The target was PyrI, the regulatory subunit of bacterial aspartate carbamoyltransferase, and the binder was a nanobody.

Target sequence: MINVSKLKKGIIIDHIEAGHGFEIYKELHLNDIDDVVVLLKNIPSKKMKQKDLIKIETDMQIDMTVLGLIDPNVTINFVKNGELCKKISLTLPTVVNGIMTCKNPRCITQYEDVKEIKFYLVNEEKKQYRCEYCDAYTTFIEET

Starting nanobody: EVQLVESGGGLVQAGGSLRLSCVASGIGANLYNMAWYRQPPGNERDWVATISGRYISYADSVKGRFTVSRDNAKNTLYLQMNSLEPEDTATYYCWDFQRDIWGQGTLVTVSS

Numbering runs sequentially along each chain, not by an antibody scheme. The site on PyrI comprised a loop from D59 to V66, a helical turn from L67 to L69, strand residues I11, I76, F78, K80, C85, K86 and I88, and loop residues L90, T91 and P93. All structures and outcomes here were computed from models of the interface, not measured.

Each candidate carried replacements in the nanobody and was compared with the parent sequence, the best design up to that point. The starting nanobody had no reliable binding pose.

G53→A + R99→Y, in CDR2 and CDR3, decreased predicted affinity. The candidate added a methyl group and traded a positive charge for an aromatic ring. Neither it nor the parent docked convincingly, so contacts could not explain the decline.

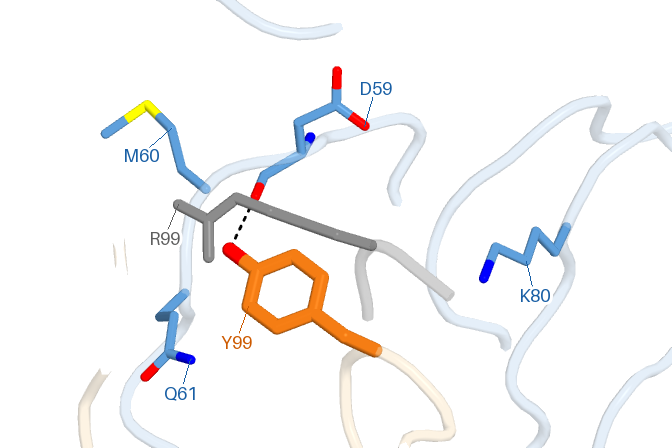
R99→Y near target D59, M60, Q61 and K80, with the old side chain gray, the new one orange and target residues blue. Dashes in these pictures mark polar contacts in a single prediction; some don't hold up in repeat predictions, and the text doesn't count them.

N33→V + Q98→L underperformed in silico. Polar amides in CDR1 and CDR3 became aliphatic side chains, but the added hydrophobicity produced no dependable pose.

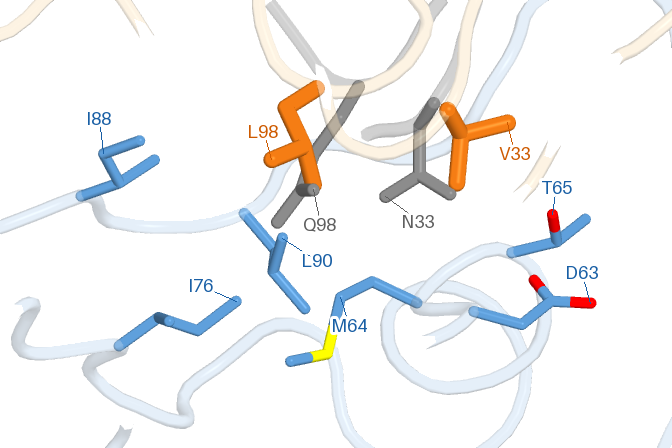
N33→V + Q98→L near target D63, M64, T65, I76, I88 and L90, with the old binder laid onto the new pose.

With Q98→D, predicted affinity decreased. This put a shorter, negatively charged side chain in CDR3. The placement of the nanobody remained uncertain, leaving no contacts to interpret.

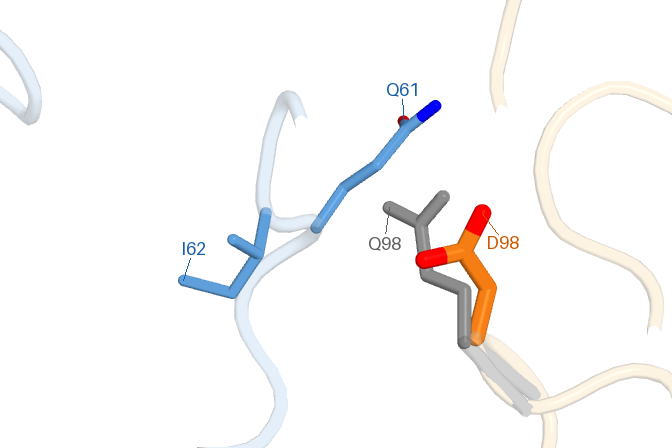
Q98→D near target Q61 and I62, with the old binder laid onto the new pose.

Y32→A + G53→Y outperformed the parent by a wide margin in silico, and a credible pose emerged. Binder A32 in CDR1 lay against target Q61, while Y53 in CDR2 covered target Q61, I62 and D63. The new ring plausibly gave the target loop a broad surface to rest on, and removing the ring at 32 may have made room, though the two effects were not separated. This became the parent sequence.

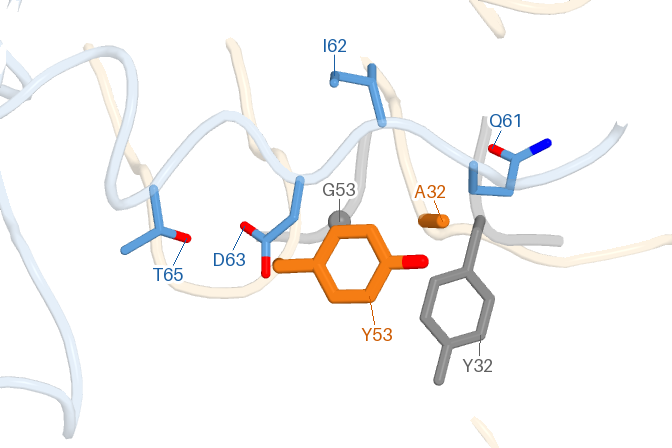
Y32→A + G53→Y with target Q61, I62, D63 and T65.

S57→G + F97→L caused a large decrease in predicted affinity, and the pose became unreliable again. In the parent, S57 in CDR2 hydrogen-bonded to target T91, and F97 in CDR3 rested on target M64, F78 and I88. Glycine has no hydroxyl and leucine lacks a flat aromatic face, so either loss could have loosened the complex.

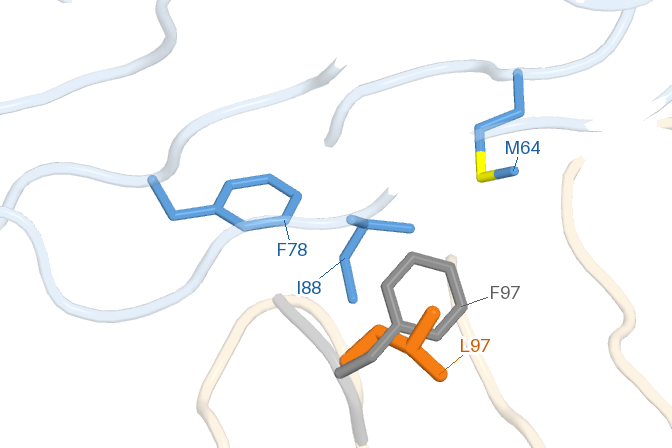
F97→L near target M64, F78 and I88, with the candidate laid onto the earlier pose.

S52→F + Y53→W, both in CDR2, increased predicted affinity. Binder S52 had touched target M64 and formed hydrogen bonds with the M64 backbone and, through its own backbone, with T65. F52 gave these up and nestled among target M64, I76, F78, I88 and L90, a nonpolar cluster that should suit a phenyl ring. W53 still covered target Q61 to D63 and added a hydrogen bond to the I62 backbone.

The pose also shifted. Binder N30 gained a hydrogen bond to target Q61, and binder Y37 and T50 bonded to target K86, while binder A32 and N33 lost their contacts with the Q61–I62 stretch. Both replacements were carried forward, with the credit undivided.

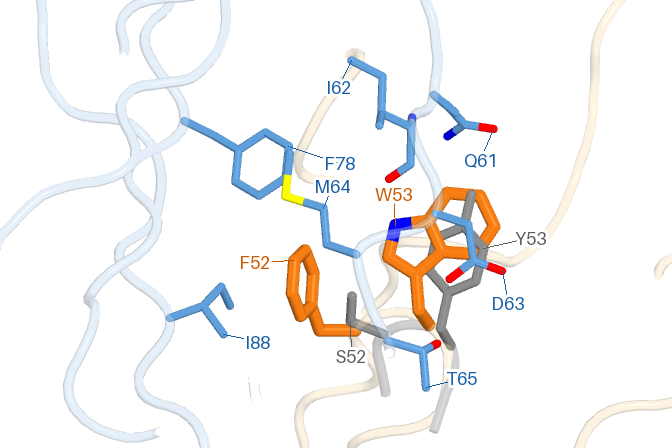
S52→F + Y53→W with target Q61 to T65, F78 and I88, the old binder laid onto the new pose.

R54→I outperformed the parent in silico. The CDR2 arginine had leaned on target T65. Isoleucine kept that contact and also reached target P93, while neighboring binder W53 picked up target M64. A compact, branched hydrocarbon probably matched the threonine methyl and proline ring better than a long, charged chain did. The parent sequence now carried A32, F52, W53 and I54.

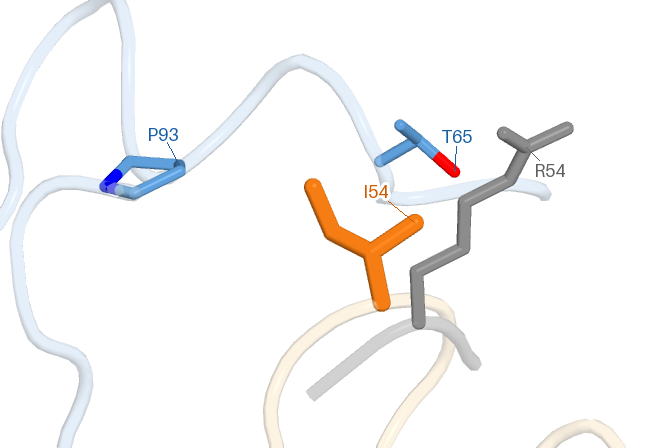
R54→I with target T65 and P93.

Predicted affinity decreased with F52→L + W53→M. L52 retained target M64, F78 and I88 but no longer reached I76 or L90. M53 touched only target Q61 and D63 and, lacking the indole NH, lost the bond to the I62 backbone. Small packing gains elsewhere came with the loss of the salt bridge from binder D100 to target K80. The smaller side chains apparently filled this surface less completely.

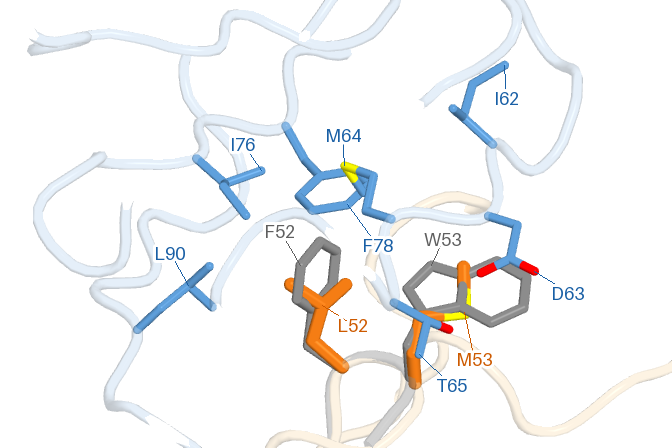
F52→L + W53→M with target I62 to T65, I76, F78 and L90.

F52→W + D96→T underperformed badly in silico and yielded no trustworthy pose. Binder D96 in CDR3 had only grazed target Q61, whereas F52 sat within the nonpolar cluster. An indole too bulky for that space was a plausible cause, although the threonine could have contributed.

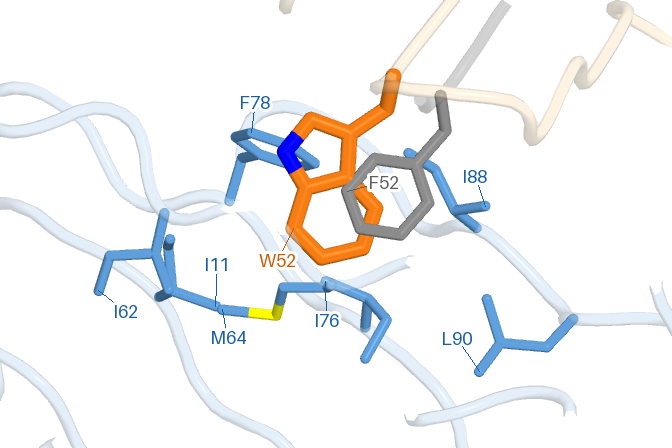
F52→W near target I11, I62, M64, I76, F78, I88 and L90.

For F52→Y + R99→Y, predicted affinity decreased. Y52 met the same target residues as F52 but brought a hydroxyl into nonpolar surroundings, where shedding water may be costly. Binder R99 had hydrogen-bonded to target Q61 and, through its backbone, to K80. Y99 exchanged these for packing on target Q61 and a bond to the D59 backbone.

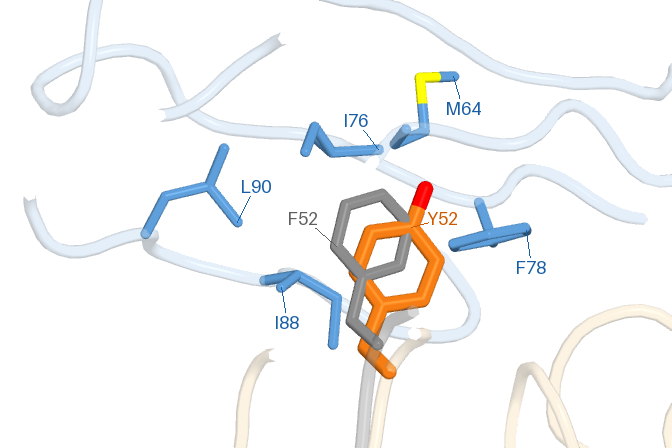
F52→Y with target M64, I76, F78, I88 and L90.

F97→A + R99→F sharply decreased predicted affinity. In this parent, F97 lay across target F78, K86 and I88; alanine made no lasting contact. F99 merely brushed target K80 and lost the hydrogen bonds of arginine. The bond from binder T50 to target K86 also went, as did contacts from binder W95 and Q98. New contacts from binder I54 and Y55 evidently did not make up for the weakened CDR3.

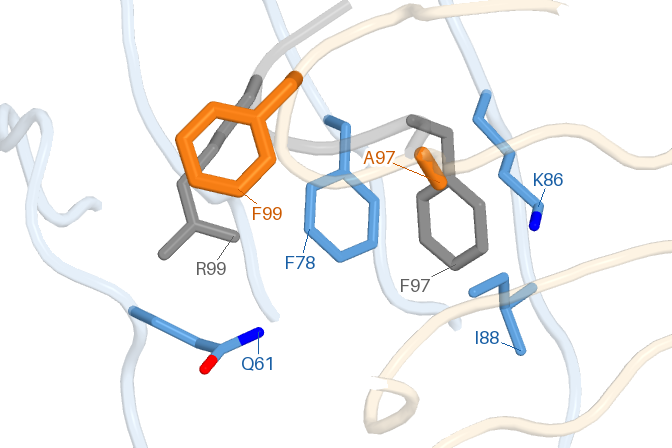
F97→A + R99→F with target Q61, F78, K86 and I88.

I54→V + F97→L fell far short of the parent in silico. Valine, one carbon smaller, held target T65 but lost P93. Leucine held target F78 and K86 but lost I88. Binder N33 gained a contact with target F78, while the links from binder T50 and D100 to target K86 and K80 disappeared. Both replacements were still hydrophobic, suggesting that reach and shape mattered too.

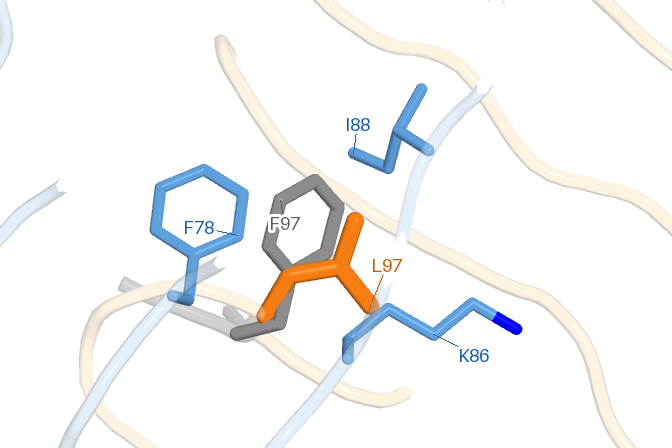
F97→L with target F78, K86 and I88.

A large decrease in predicted affinity followed W53→K + Q98→D, and no pose could be assigned with confidence. W53 had spanned target Q61 to M64, and Q98 had bonded to the target M60 backbone while resting on Q61 and F78. Lysine lacks the broad indole face, and the shorter aspartate may have placed negative charge near an already acidic loop.

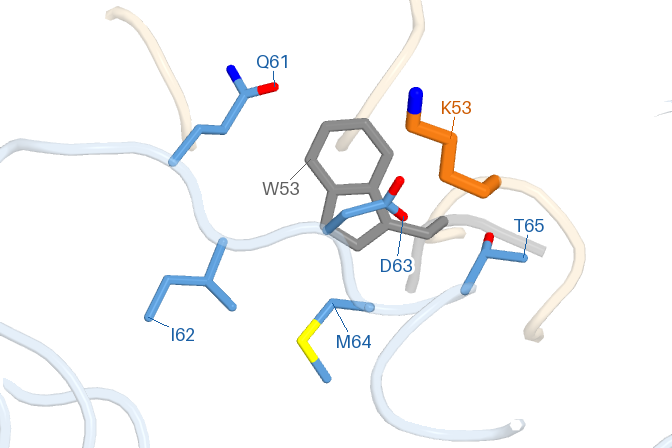
W53→K near target Q61, I62, D63, M64 and T65.

N30→Q + F97→Q underperformed in silico. The longer amide at CDR1 position 30 lost its hydrogen bond to target Q61 and made only glancing contact. Q97 stayed against target F78 and K86 but, like leucine, missed I88. Binder N33 and R99 gained some packing, while binder T50 and D100 again lost their links to the target lysines.

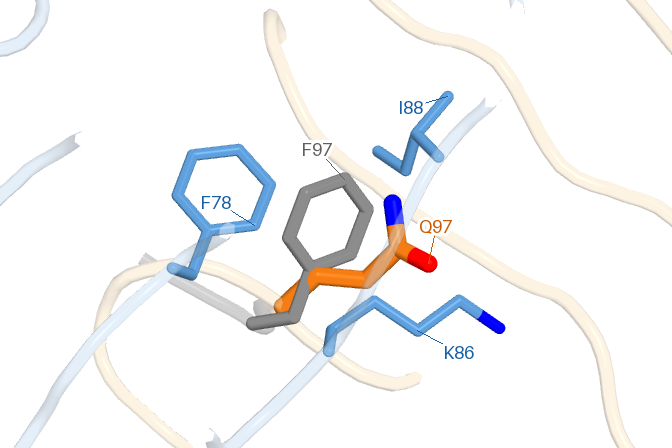
F97→Q with target F78, K86 and I88.

Y55→W + Q98→E decreased predicted affinity. Y55 in CDR2 had hydrogen-bonded to the backbones of target T65 and G68 and packed against both, as well as L90 and P93. W55 bonded to the target T91 backbone instead, gaining contact with M64 and T91 but losing P93, and binder W53 lost target M64. E98 traded the bond to the target M60 backbone for one to Q61. The original backbone bonds may have been the better anchors.

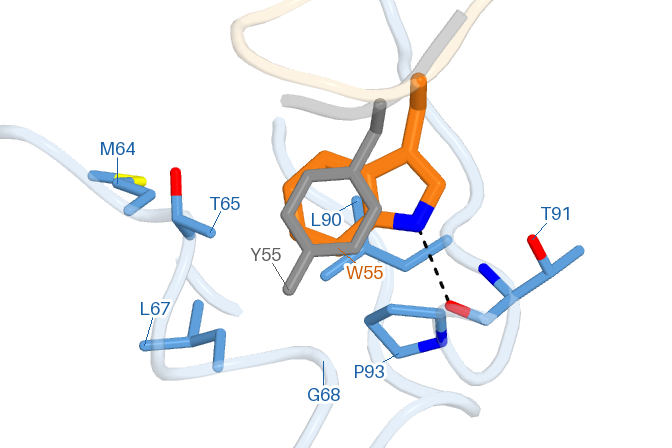
Y55→W with target M64, T65, L67, G68, L90, T91 and P93.

D96→Y left predicted affinity essentially unchanged. Like aspartate, tyrosine hardly met target Q61, so the ring added little interface. Contacts from binder N30, N33 and Q98 rearranged with no net benefit, and the parent sequence was kept.

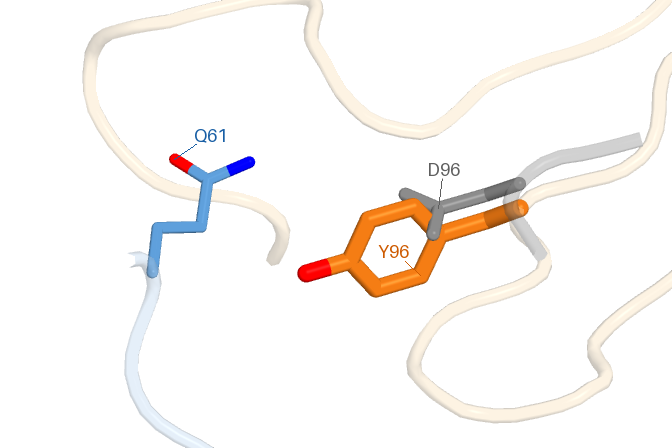
D96→Y near target Q61.

F52→Y + R99→Q underperformed by a large margin in silico. Y52 again preserved the packing of phenylalanine. Q99 kept the backbone bond to target K80 but lost Q61. This was a steeper decline than with F52→Y + R99→Y, pointing to position 99, where tyrosine had at least stayed in contact with the target loop.

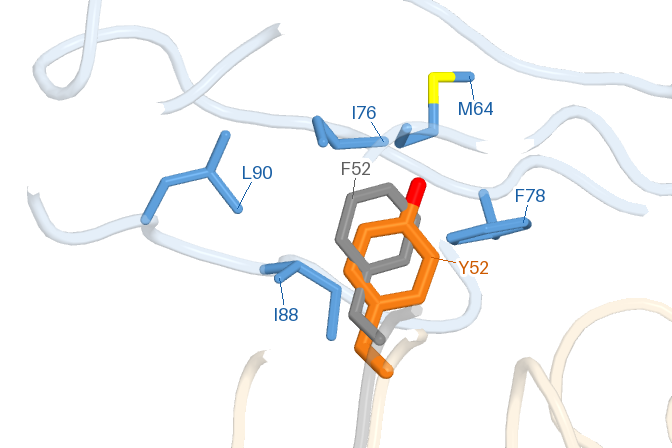
F52→Y alongside target M64, I76, F78, I88 and L90.

With F52→P + R99→A, predicted affinity decreased steeply and the model no longer placed the nanobody reliably. Proline removed the ring that filled the target's nonpolar cluster and may have distorted CDR2. Alanine could not replace the side-chain bonding of arginine.

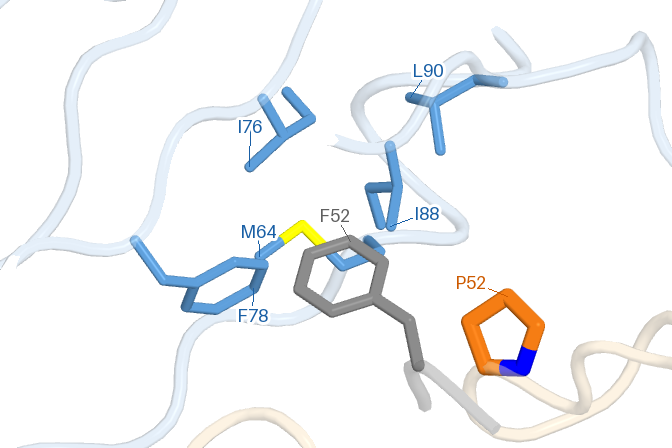
F52→P near target M64, I76, F78, I88 and L90.

The best design overall carried Y32→A + S52→F + G53→W + R54→I. It far outperformed the starting nanobody in silico and had a confidently predicted interface.

Final sequence: EVQLVESGGGLVQAGGSLRLSCVASGIGANLANMAWYRQPPGNERDWVATIFWIYISYADSVKGRFTVSRDNAKNTLYLQMNSLEPEDTATYYCWDFQRDIWGQGTLVTVSS

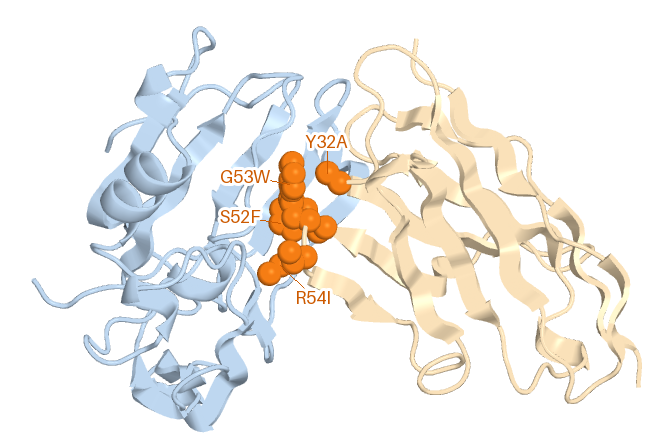
The whole final complex, with the target pale blue, the binder pale orange and side chains that differ from the start as orange spheres.

The predictions favored a CDR2 that covered the target's nonpolar surface closely. At binder position 52, that meant phenylalanine against target M64, I76, F78, I88 and L90. Position 53 suited a broad aromatic over target Q61 to M64, with tryptophan also bonding to the I62 backbone. Position 54 suited isoleucine, long enough to reach target P93, and position 55 a tyrosine bonding to the target T65 and G68 backbones.

In CDR3, the models favored F97 across target F78, K86 and I88, with Q98 and R99 hydrogen-bonding to the target M60 backbone and Q61. Around this core, binder N30 bonded to target Q61, binder Y37 and T50 to target K86, and binder D100 paired with target K80, while binder W95 rested on target C85 and K86. Position 96 tolerated tyrosine without gain.

The predictions argued against smaller, bulkier or more polar side chains at 52, loss of the ring at 53 or 97, an acid at 98, and loss of the arginine at 99. Most of these preferences were inferred from paired replacements; among the retained changes, only R54→I was tested alone.